Editing a minibinder against a Cas6 C-terminal domain protein from Acidianus

Target: CRISPR-associated protein Cas6 C-terminal domain-containing protein, from Acidianus (the sequence may be one domain of it).

Target sequence: MFSSYTLTVKMKYERGKYNNFTGKISKIVLLTEFPELEILFKPAKGFFKPIHVSPPISKEAVYPFYERGVLREVSLDGEYKIRIGVPDELSKGIEEKIKNDIGVRTRIKVEGAILEFTLENFEKNEFKIGDRVKLCFSPTLLSNPFIINRDYRKFLPSPSAVFWIPYALLKNKNSVTPQEVADIEGRITETWKSRIKTIWIPYDTRKEPVMIGKVEYKLLRNDDETKKLVETALTLGVGSSRASGFGHVELC

Starting minibinder: MTEFEIKLLFKDGFLEYKGKLLRIDGLQAVDDEDDDDWDDSDEPPEEFLLRIAILNDPDDPSGEPDDTIEGKVKPEDLPEFFEKVKEEV

The predicted pose of the binder on its target:
Amino acid sequence: MFSSYTLTVKMKYERGKYNNFTGKISKIVLLTEFPELEILFKPAKGFFKPIHVSPPISKEAVYPFYERGVLREVSLDGEYKIRIGVPDELSKGIEEKIKNDIGVRTRIKVEGAILEFTLENFEKNEFKIGDRVKLCFSPTLLSNPFIINRDYRKFLPSPSAVFWIPYALLKNKNSVTPQEVADIEGRITETWKSRIKTIWIPYDTRKEPVMIGKVEYKLLRNDDETKKLVETALTLGVGSSRASGFGHVELC
Amino acid sequence: MTEFEIKLLFKDGFLEYKGKLLRIDGLQAVDDEDDDDWDDSDEPPEEFLLRIAILNDPDDPSGEPDDTIEGKVKPEDLPEFFEKVKEEV
């Protein structure tokens, strides 16, 4: 259904520091490298985008955030990993194109300054899913599948909050039913061995509250469908705005 | 707060209470010496560091907190912890 890749990118932002959510940088790099993926950002009405990009990752995801009311900007000068998730139908085309682009230096204007980047490496990710899954969350915008108020965000990473959009993506649906939510909750439970918090990040002119942290889940069903649900979350991200760098999760 | 209200708060991450909104803004299991040292035990954590936001406008659930209450709490002591939260509302 979906393939996960890691781009290793050497990049430098002319001004040295960046003060917006860095998922935008990752999206720009992705679409500059693979402009053909732009169609995936415009799915059929109401359907979720079948594409994901992480923020740039050094040791961990790199993004500006507010700490005690003060914006902590970030440097984009070094080597970063960018995780991407795409439909399997596009995997071969991406793999063939990338071979020709390794080492090619690109310069592009981003928010009034030059971003320079060079693609250094490209690899396909594989996941090993056991009975316990420890997920590390980059800035994530969770939501409840049954609440239509867009300002109403869920900040606890319950199995349904985390996995309902991956579930819908797997089923090629634009929503889930209460029975499907119950199916998710019957497959995956949290162990409460967790560390989560709400932080605020800049997103254009707004402060966005997001969830970050570590959470352990236990698979209540050791079957291929449950593992594929977890793999889809790892590949396509969780929550809202996954195509713009939100909701990136990694095994940790 | 009743045990039922506490359960709803932990189920949903927030709860409207007396015209305000309570939101869980932080939850961390205590007792790991190393953040990367996760065991395979099925035993739940004995104690949590809990951060509760109080929002004066329940129609803005993504807003910045108007007040924040933090504390270490054992699951059996959650009712007493939330009596203190209730007093701040």

No structure or outcome here is measured: the complexes are modelled, and each effect on binding is a computed judgement, drawn from how a structure prediction model rated the interface.

1. The first mutant changes four residues of the starting minibinder, which serves as the working design until a mutant outranks it: F14V, D35E and E64Q in loops, and F48N in strand 3. It is far less likely to bind, by the model. In the working design, Phe14 packs on the target's Tyr152, Asp35 forms a salt bridge with Arg195, Phe48 packs on Trp192, and Glu64 lies on Trp200 while pairing with Lys207. The mutant has no reliable predicted placement, so its new contacts cannot be read. One likely factor is that neutral Gln64 cannot form a salt bridge with Lys207, but the four edits cannot be separated. The working design stays as it was.

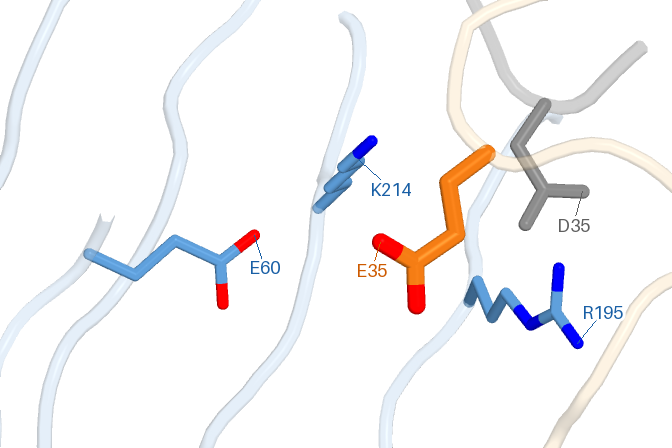
Close-up of D35E, with the old side chain gray, the new one orange, and the target's Glu60, Arg195 and Lys214 blue. Dashes in these pictures mark polar contacts in a single prediction; some don't hold up in repeat predictions, and the text doesn't count them.

2. This mutant combines G26A in strand 2, E43D and S62N in loops, and P79N in helix 2. Predicted binding is stronger, and the mutant becomes the working design. Ala26 now packs on the target's Lys197, which Gly26 only grazed. Ser62 hydrogen-bonds to the backbone of Asp151; Asn62 reaches the backbone of Arg153 instead, and packs on Arg153 as well as Pro209. Residue 43 loses a faint touch on Lys193, and residue 79 has no steady contact either way. Elsewhere, Glu3 gains contacts with Trp192 and Ser194 but sits near Glu190, while Asp39 loses its salt bridge with Lys193. Asn's longer polar side chain may help at position 62, though no single edit can claim the gain.

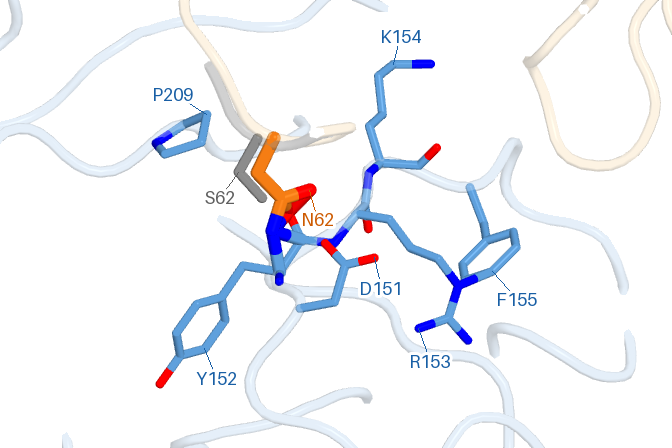
Close-up of S62N beside the target's Asp151, Tyr152, Arg153, Lys154, Phe155 and Pro209.

3. The next mutant carries F4D and K7L in helix 1, D12T in a loop and D25V in strand 2. The model predicts a large loss. Phe4 had packed on the target's Trp192, and Asp4 has no steady contact. Lys7 had paired with Glu190, hydrogen-bonded to Ser194 and packed on Leu156 and Trp192; Leu7 does none of this. Asp12, which grazed Lys154 and its neighbors, also gives way to a residue without steady contact. Val25 keeps the backbone pairing with Thr198. The whole pose shifts, and helix 1 appears to lose its hold, plausibly in part because Leu7 has no charge to offer Glu190. The working design is unchanged.

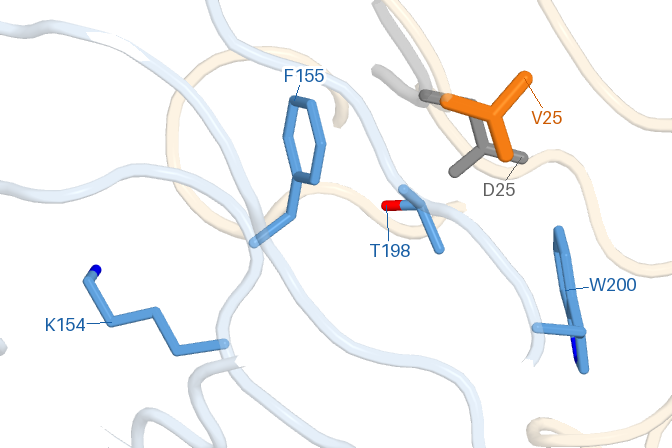
Close-up of D25V beside the target's Lys154, Phe155, Thr198 and Trp200.

4. Here D12T is made alone, in the loop after helix 1. This mutant is far less likely to bind, by the model, so the edit is dropped. Asp12 makes only light contact with the target's Asn144, Lys154, Phe155 and Leu156, and the mutant has no dependable pose to compare. Thr is close to Asp in size but uncharged, so the likeliest loss is a negative charge near Lys154. The drop is still larger than such slight contacts would suggest.

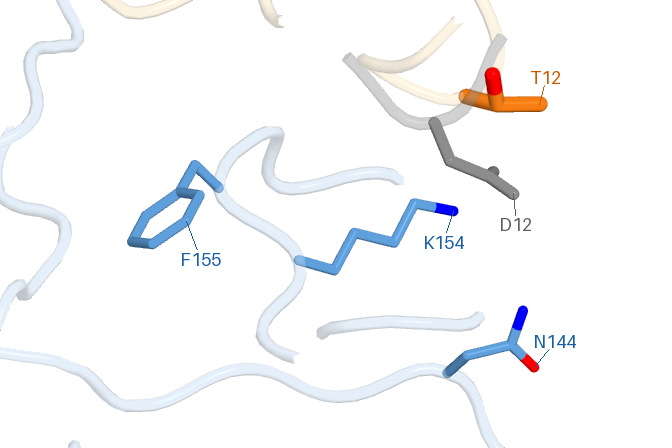
Close-up of D12T beside the target's Asn144, Lys154 and Phe155.

5. Four edits come together: D12I and S41E in loops, D25E and A26D in strand 2. Predicted binding is far weaker, and the working design stands. Before the edits, Asp25 pairs with the target's Thr198 through the backbone, Ala26 packs on Lys197, and the backbone of Ser41 hydrogen-bonds to Lys193. No trustworthy pose shows what replaces these contacts. Ile12, like Thr12, removes the negative charge near Lys154, which may contribute; the other three edits cannot be cleared or blamed.

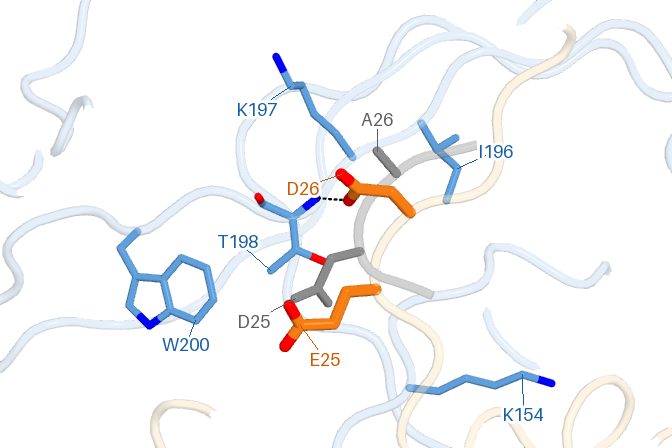
Close-up of D25E and A26D beside the target's Lys154, Ile196, Lys197, Thr198 and Trp200.

6. This mutant joins E3L in helix 1, Q28E in strand 2 and F48I in strand 3. It is more likely to bind, by the model, and becomes the working design. Glu3 had hydrogen-bonded to Ser194 and packed on Trp192, but close to the target's like-charged Glu190; Leu3 packs on both Trp192 and Glu190. Gln28 only packed on Arg195, whereas Glu28 adds a salt bridge. Ile48 packs on Trp192, where Phe48 had no steady contact. There is a price: Phe4 and Lys7 lose their packing on Trp192. Opposite charges at Glu28 and Arg195 offer a sensible partial reason, but the three edits share the credit.

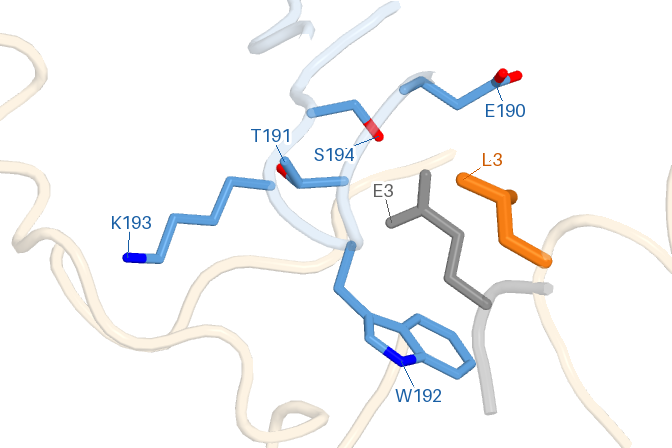
Close-up of E3L beside the target's Glu190, Thr191, Trp192, Lys193 and Ser194.

7. A single edit, A29L, enlarges a side chain in strand 2. The model predicts a plain loss, and the working design is kept. Ala29 packs on the target's Trp192 and pairs with Ser194 through the backbone. Leu29 keeps that pairing but packs on Lys193 instead. Around it, Glu28 loses its salt bridge with Arg195, Val30 its packing on Lys193, and Trp38 its backbone hydrogen bond to Lys134. The bulk of Leu probably disturbs these neighbors.

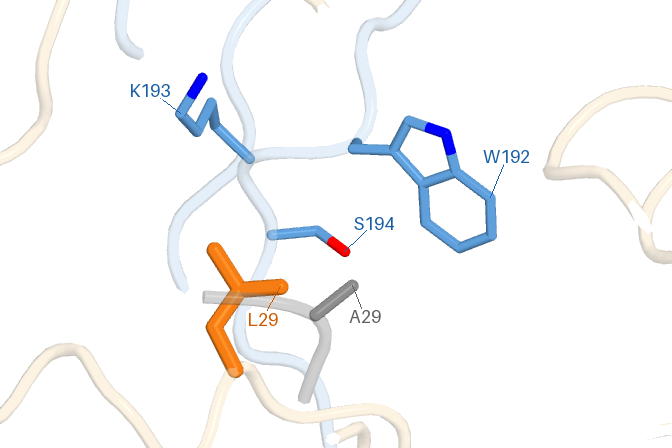
Close-up of A29L beside the target's Trp192, Lys193 and Ser194.

8. L3E in helix 1 is combined with three loop edits, D12T, E33K and S41E. Predicted binding is much weaker, so none is carried forward. In the working design, Leu3 packs on the target's Glu190 and Trp192, Asp12 hydrogen-bonds to Asn144 and forms a salt bridge with Lys154, Glu33 grazes Arg195, and the backbone of Ser41 bonds to Lys193. The mutant's pose is too uncertain to read. Thr12 cannot replace the salt bridge with Lys154, a likely part of the loss given how D12T fares alone.

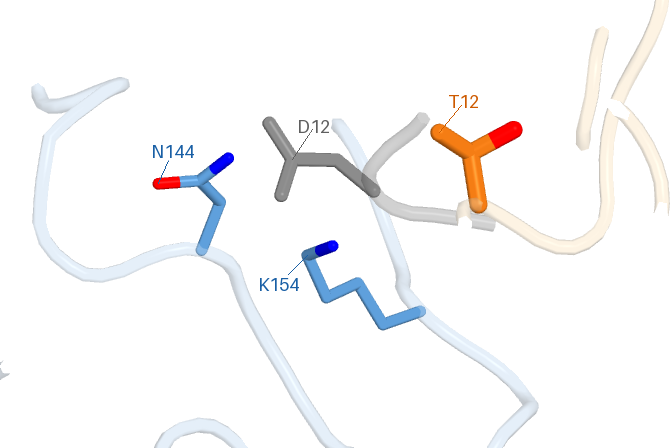
Close-up of D12T beside the target's Asn144 and Lys154.

9. The edits are D25E in strand 2, D40E and D43E in loops, and I48F in strand 3. By the model, this mutant is far less likely to bind, and the working design remains. Asp25 packs on the target's Thr198 and hydrogen-bonds to it through both backbone and side chain. Asp40 lies against Arg132, with a backbone hydrogen bond, though near the like-charged Glu216. Asp43 scarcely meets Trp192, while Ile48 packs on it. No usable pose follows. Since the three acid swaps preserve charge, the extra length of Glu may be what fits badly, but the bundle does not show where.

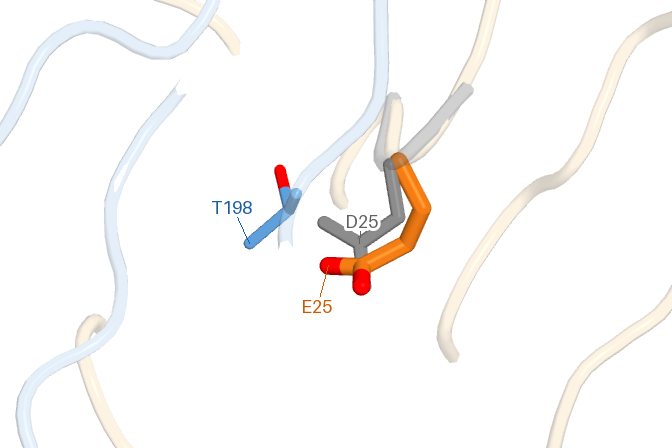
Close-up of D25E beside the target's Thr198.

10. Three edits at the helix 1 end of the binder, L3E, K7E and D12T, are joined by A26G in strand 2. The result is a large predicted loss, and the working design is untouched. Leu3 and Lys7 both packed on the target's Glu190, Lys7 with a salt bridge; neither replacement keeps a steady contact. Thr12 merely grazes Lys154 and Leu156, and Gly26 loses Ala26's packing on Lys197. Two new acids facing Glu190 would be expected to repel it, though D12T may account for much of the damage.

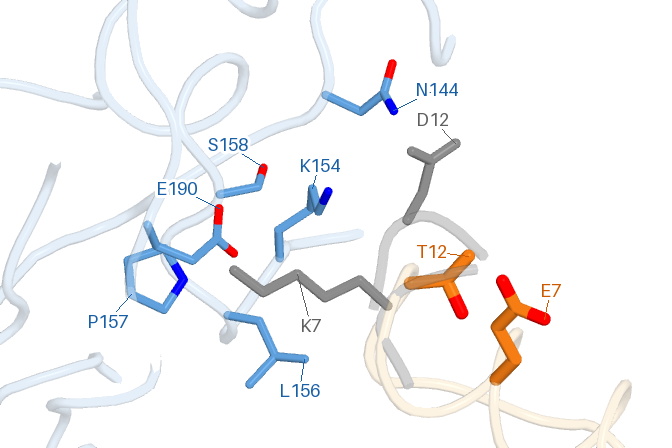
Close-up of D12T and K7E beside the target's Asn144, Lys154, Leu156, Pro157, Ser158 and Glu190.

11. I6L is a lone edit in helix 1, exchanging one hydrophobic side chain for another of equal size. Predicted binding is stronger, and this mutant becomes the working design. Neither Ile6 nor Leu6 touches the target steadily. Other contacts change: Lys7 packs on the target's Leu156 again, Asp35 packs on Arg195, and Asp40 gains a salt bridge with Lys134, while Asp12 loses its hydrogen bond to Asn144 and Arg23 its packing on Phe155. The effect must be indirect, and the contacts do not explain it clearly.

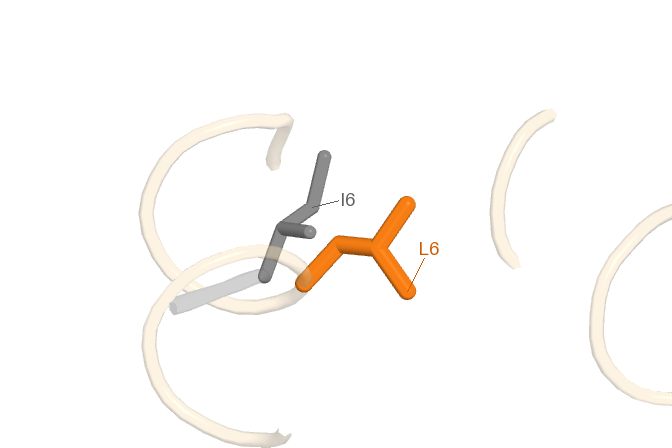
Close-up of I6L, where no target residue is close enough to be drawn.

12. D25F, E28R and A29V fall in strand 2, and D42M in a loop. The mutant is predicted to bind far more weakly, so the working design holds. Phe25 packs on the target's Phe155 and keeps the backbone pairing with Thr198, but gives up Asp25's salt bridge with Lys154 and its side-chain hydrogen bond to Thr198. Arg28 still packs on Arg195 without the salt bridge. Val29 retains its backbone pairing with Ser194. Met42 abandons salt bridges with Arg132 and Lys218. Removing three acids from a basic surface is the probable common thread.

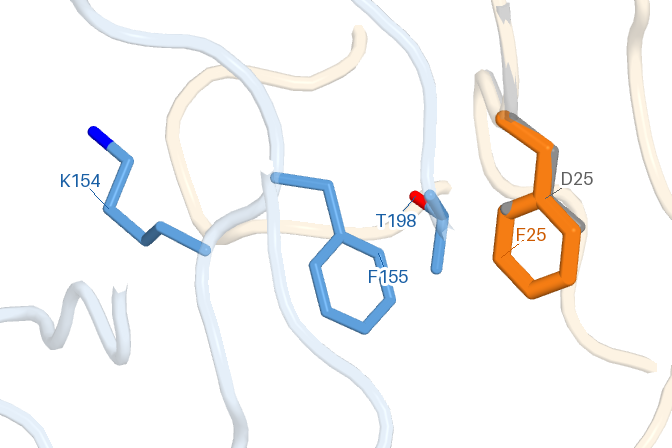
Close-up of D25F beside the target's Lys154, Phe155 and Thr198.

13. Four loop residues change: F14M, D39W, S41I and G63V. Predicted binding falls far, and the working design does not move. Phe14 packs on the target's Tyr152, Asp39 meets Lys193 through a salt bridge and a backbone hydrogen bond, Ser41 bonds to the same lysine through its backbone, and Gly63 skims Trp200. The mutant's placement is unreliable. Trp39 has no negative charge for Lys193, one likely cost among several possible ones.

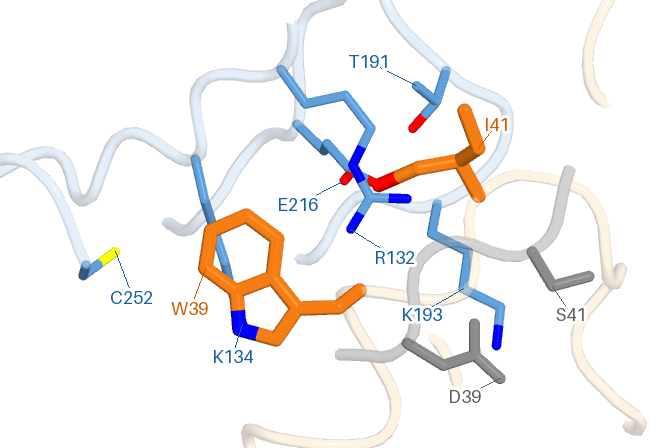
Close-up of D39W and S41I beside the target's Arg132, Lys134, Thr191, Lys193, Glu216 and Cys252.

14. K11T, F14V, D39V and P45G all lie in loops. This mutant is less likely to bind, by the model, a plain loss rather than a large one, and its edits are set aside. Residue 11 grazes the target's Asn144 and Phe155 before and after. Val14 leaves Tyr152 for a slight touch on Lys154, Val39 loses the salt bridge with Lys193, and Gly45 barely meets Trp192, on which Pro45 packed. Smaller, uncharged side chains probably give this surface less to hold, but the shares are unknown.

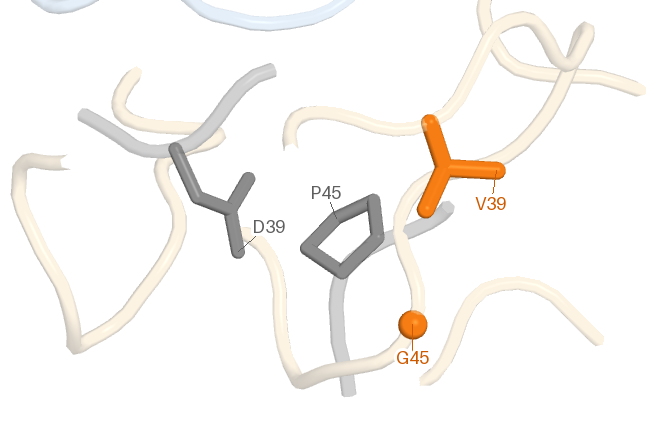
Close-up of D39V and P45G, with the old binder laid onto the new pose and no target residue close enough to be drawn.

The best design overall is the I6L mutant, which also carries G26A, E43D, S62N, P79N, E3L, Q28E and F48I. Its predicted binding is far stronger than that of the starting minibinder.

Final sequence: MTLFELKLLFKDGFLEYKGKLLRIDALEAVDDEDDDDWDDSDDPPEEILLRIAILNDPDDPNGEPDDTIEGKVKPEDLNEFFEKVKEEV

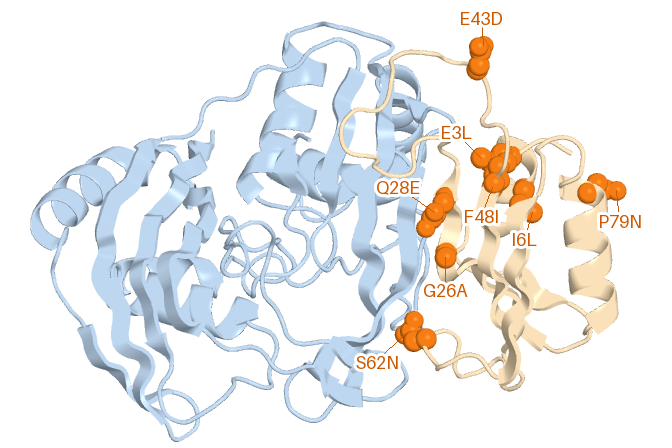
The whole final complex, with the target pale blue, the binder pale orange, and the side chains that differ from the start shown as orange spheres.

What this target wants, the predictions suggest, is first of all negative charge. Its surface offers Arg132, Lys134, Lys154, Lys193, Arg195, Lys207, Lys214 and Lys218, and the binder answers with acids at 25, 28, 35, 39, 40, 42 and 64. Asp12 belongs with them: D12T alone brings a large predicted loss, even though its contacts vary between models. Neutral or basic replacements at these positions appear only in losing mutants, though usually in company. Asp25 and Asp40 also fare badly as Glu, again only in bundles.

Around Glu190 the preference reverses. Lys7 suits it, and Leu3 is favored over Glu3, with the caution that position 3 never changes alone.

Strand 2 carries the backbone pairing to Ile196, Thr198 and Ser194. Position 29 should stay small, since A29L loses by itself, and Ala26 is favored over Gly or Asp, though only in mixed mutants. Phe14 and Pro45 provide packing for Tyr152 and Trp192, and Asn62 a side-chain hydrogen bond to the target's backbone; the evidence for each is shared with other edits. Leu6 is favored on its own evidence, without a contact to explain it.

The things to avoid are lost acids on the basic surface, new acids beside Glu190, and bulk at position 29.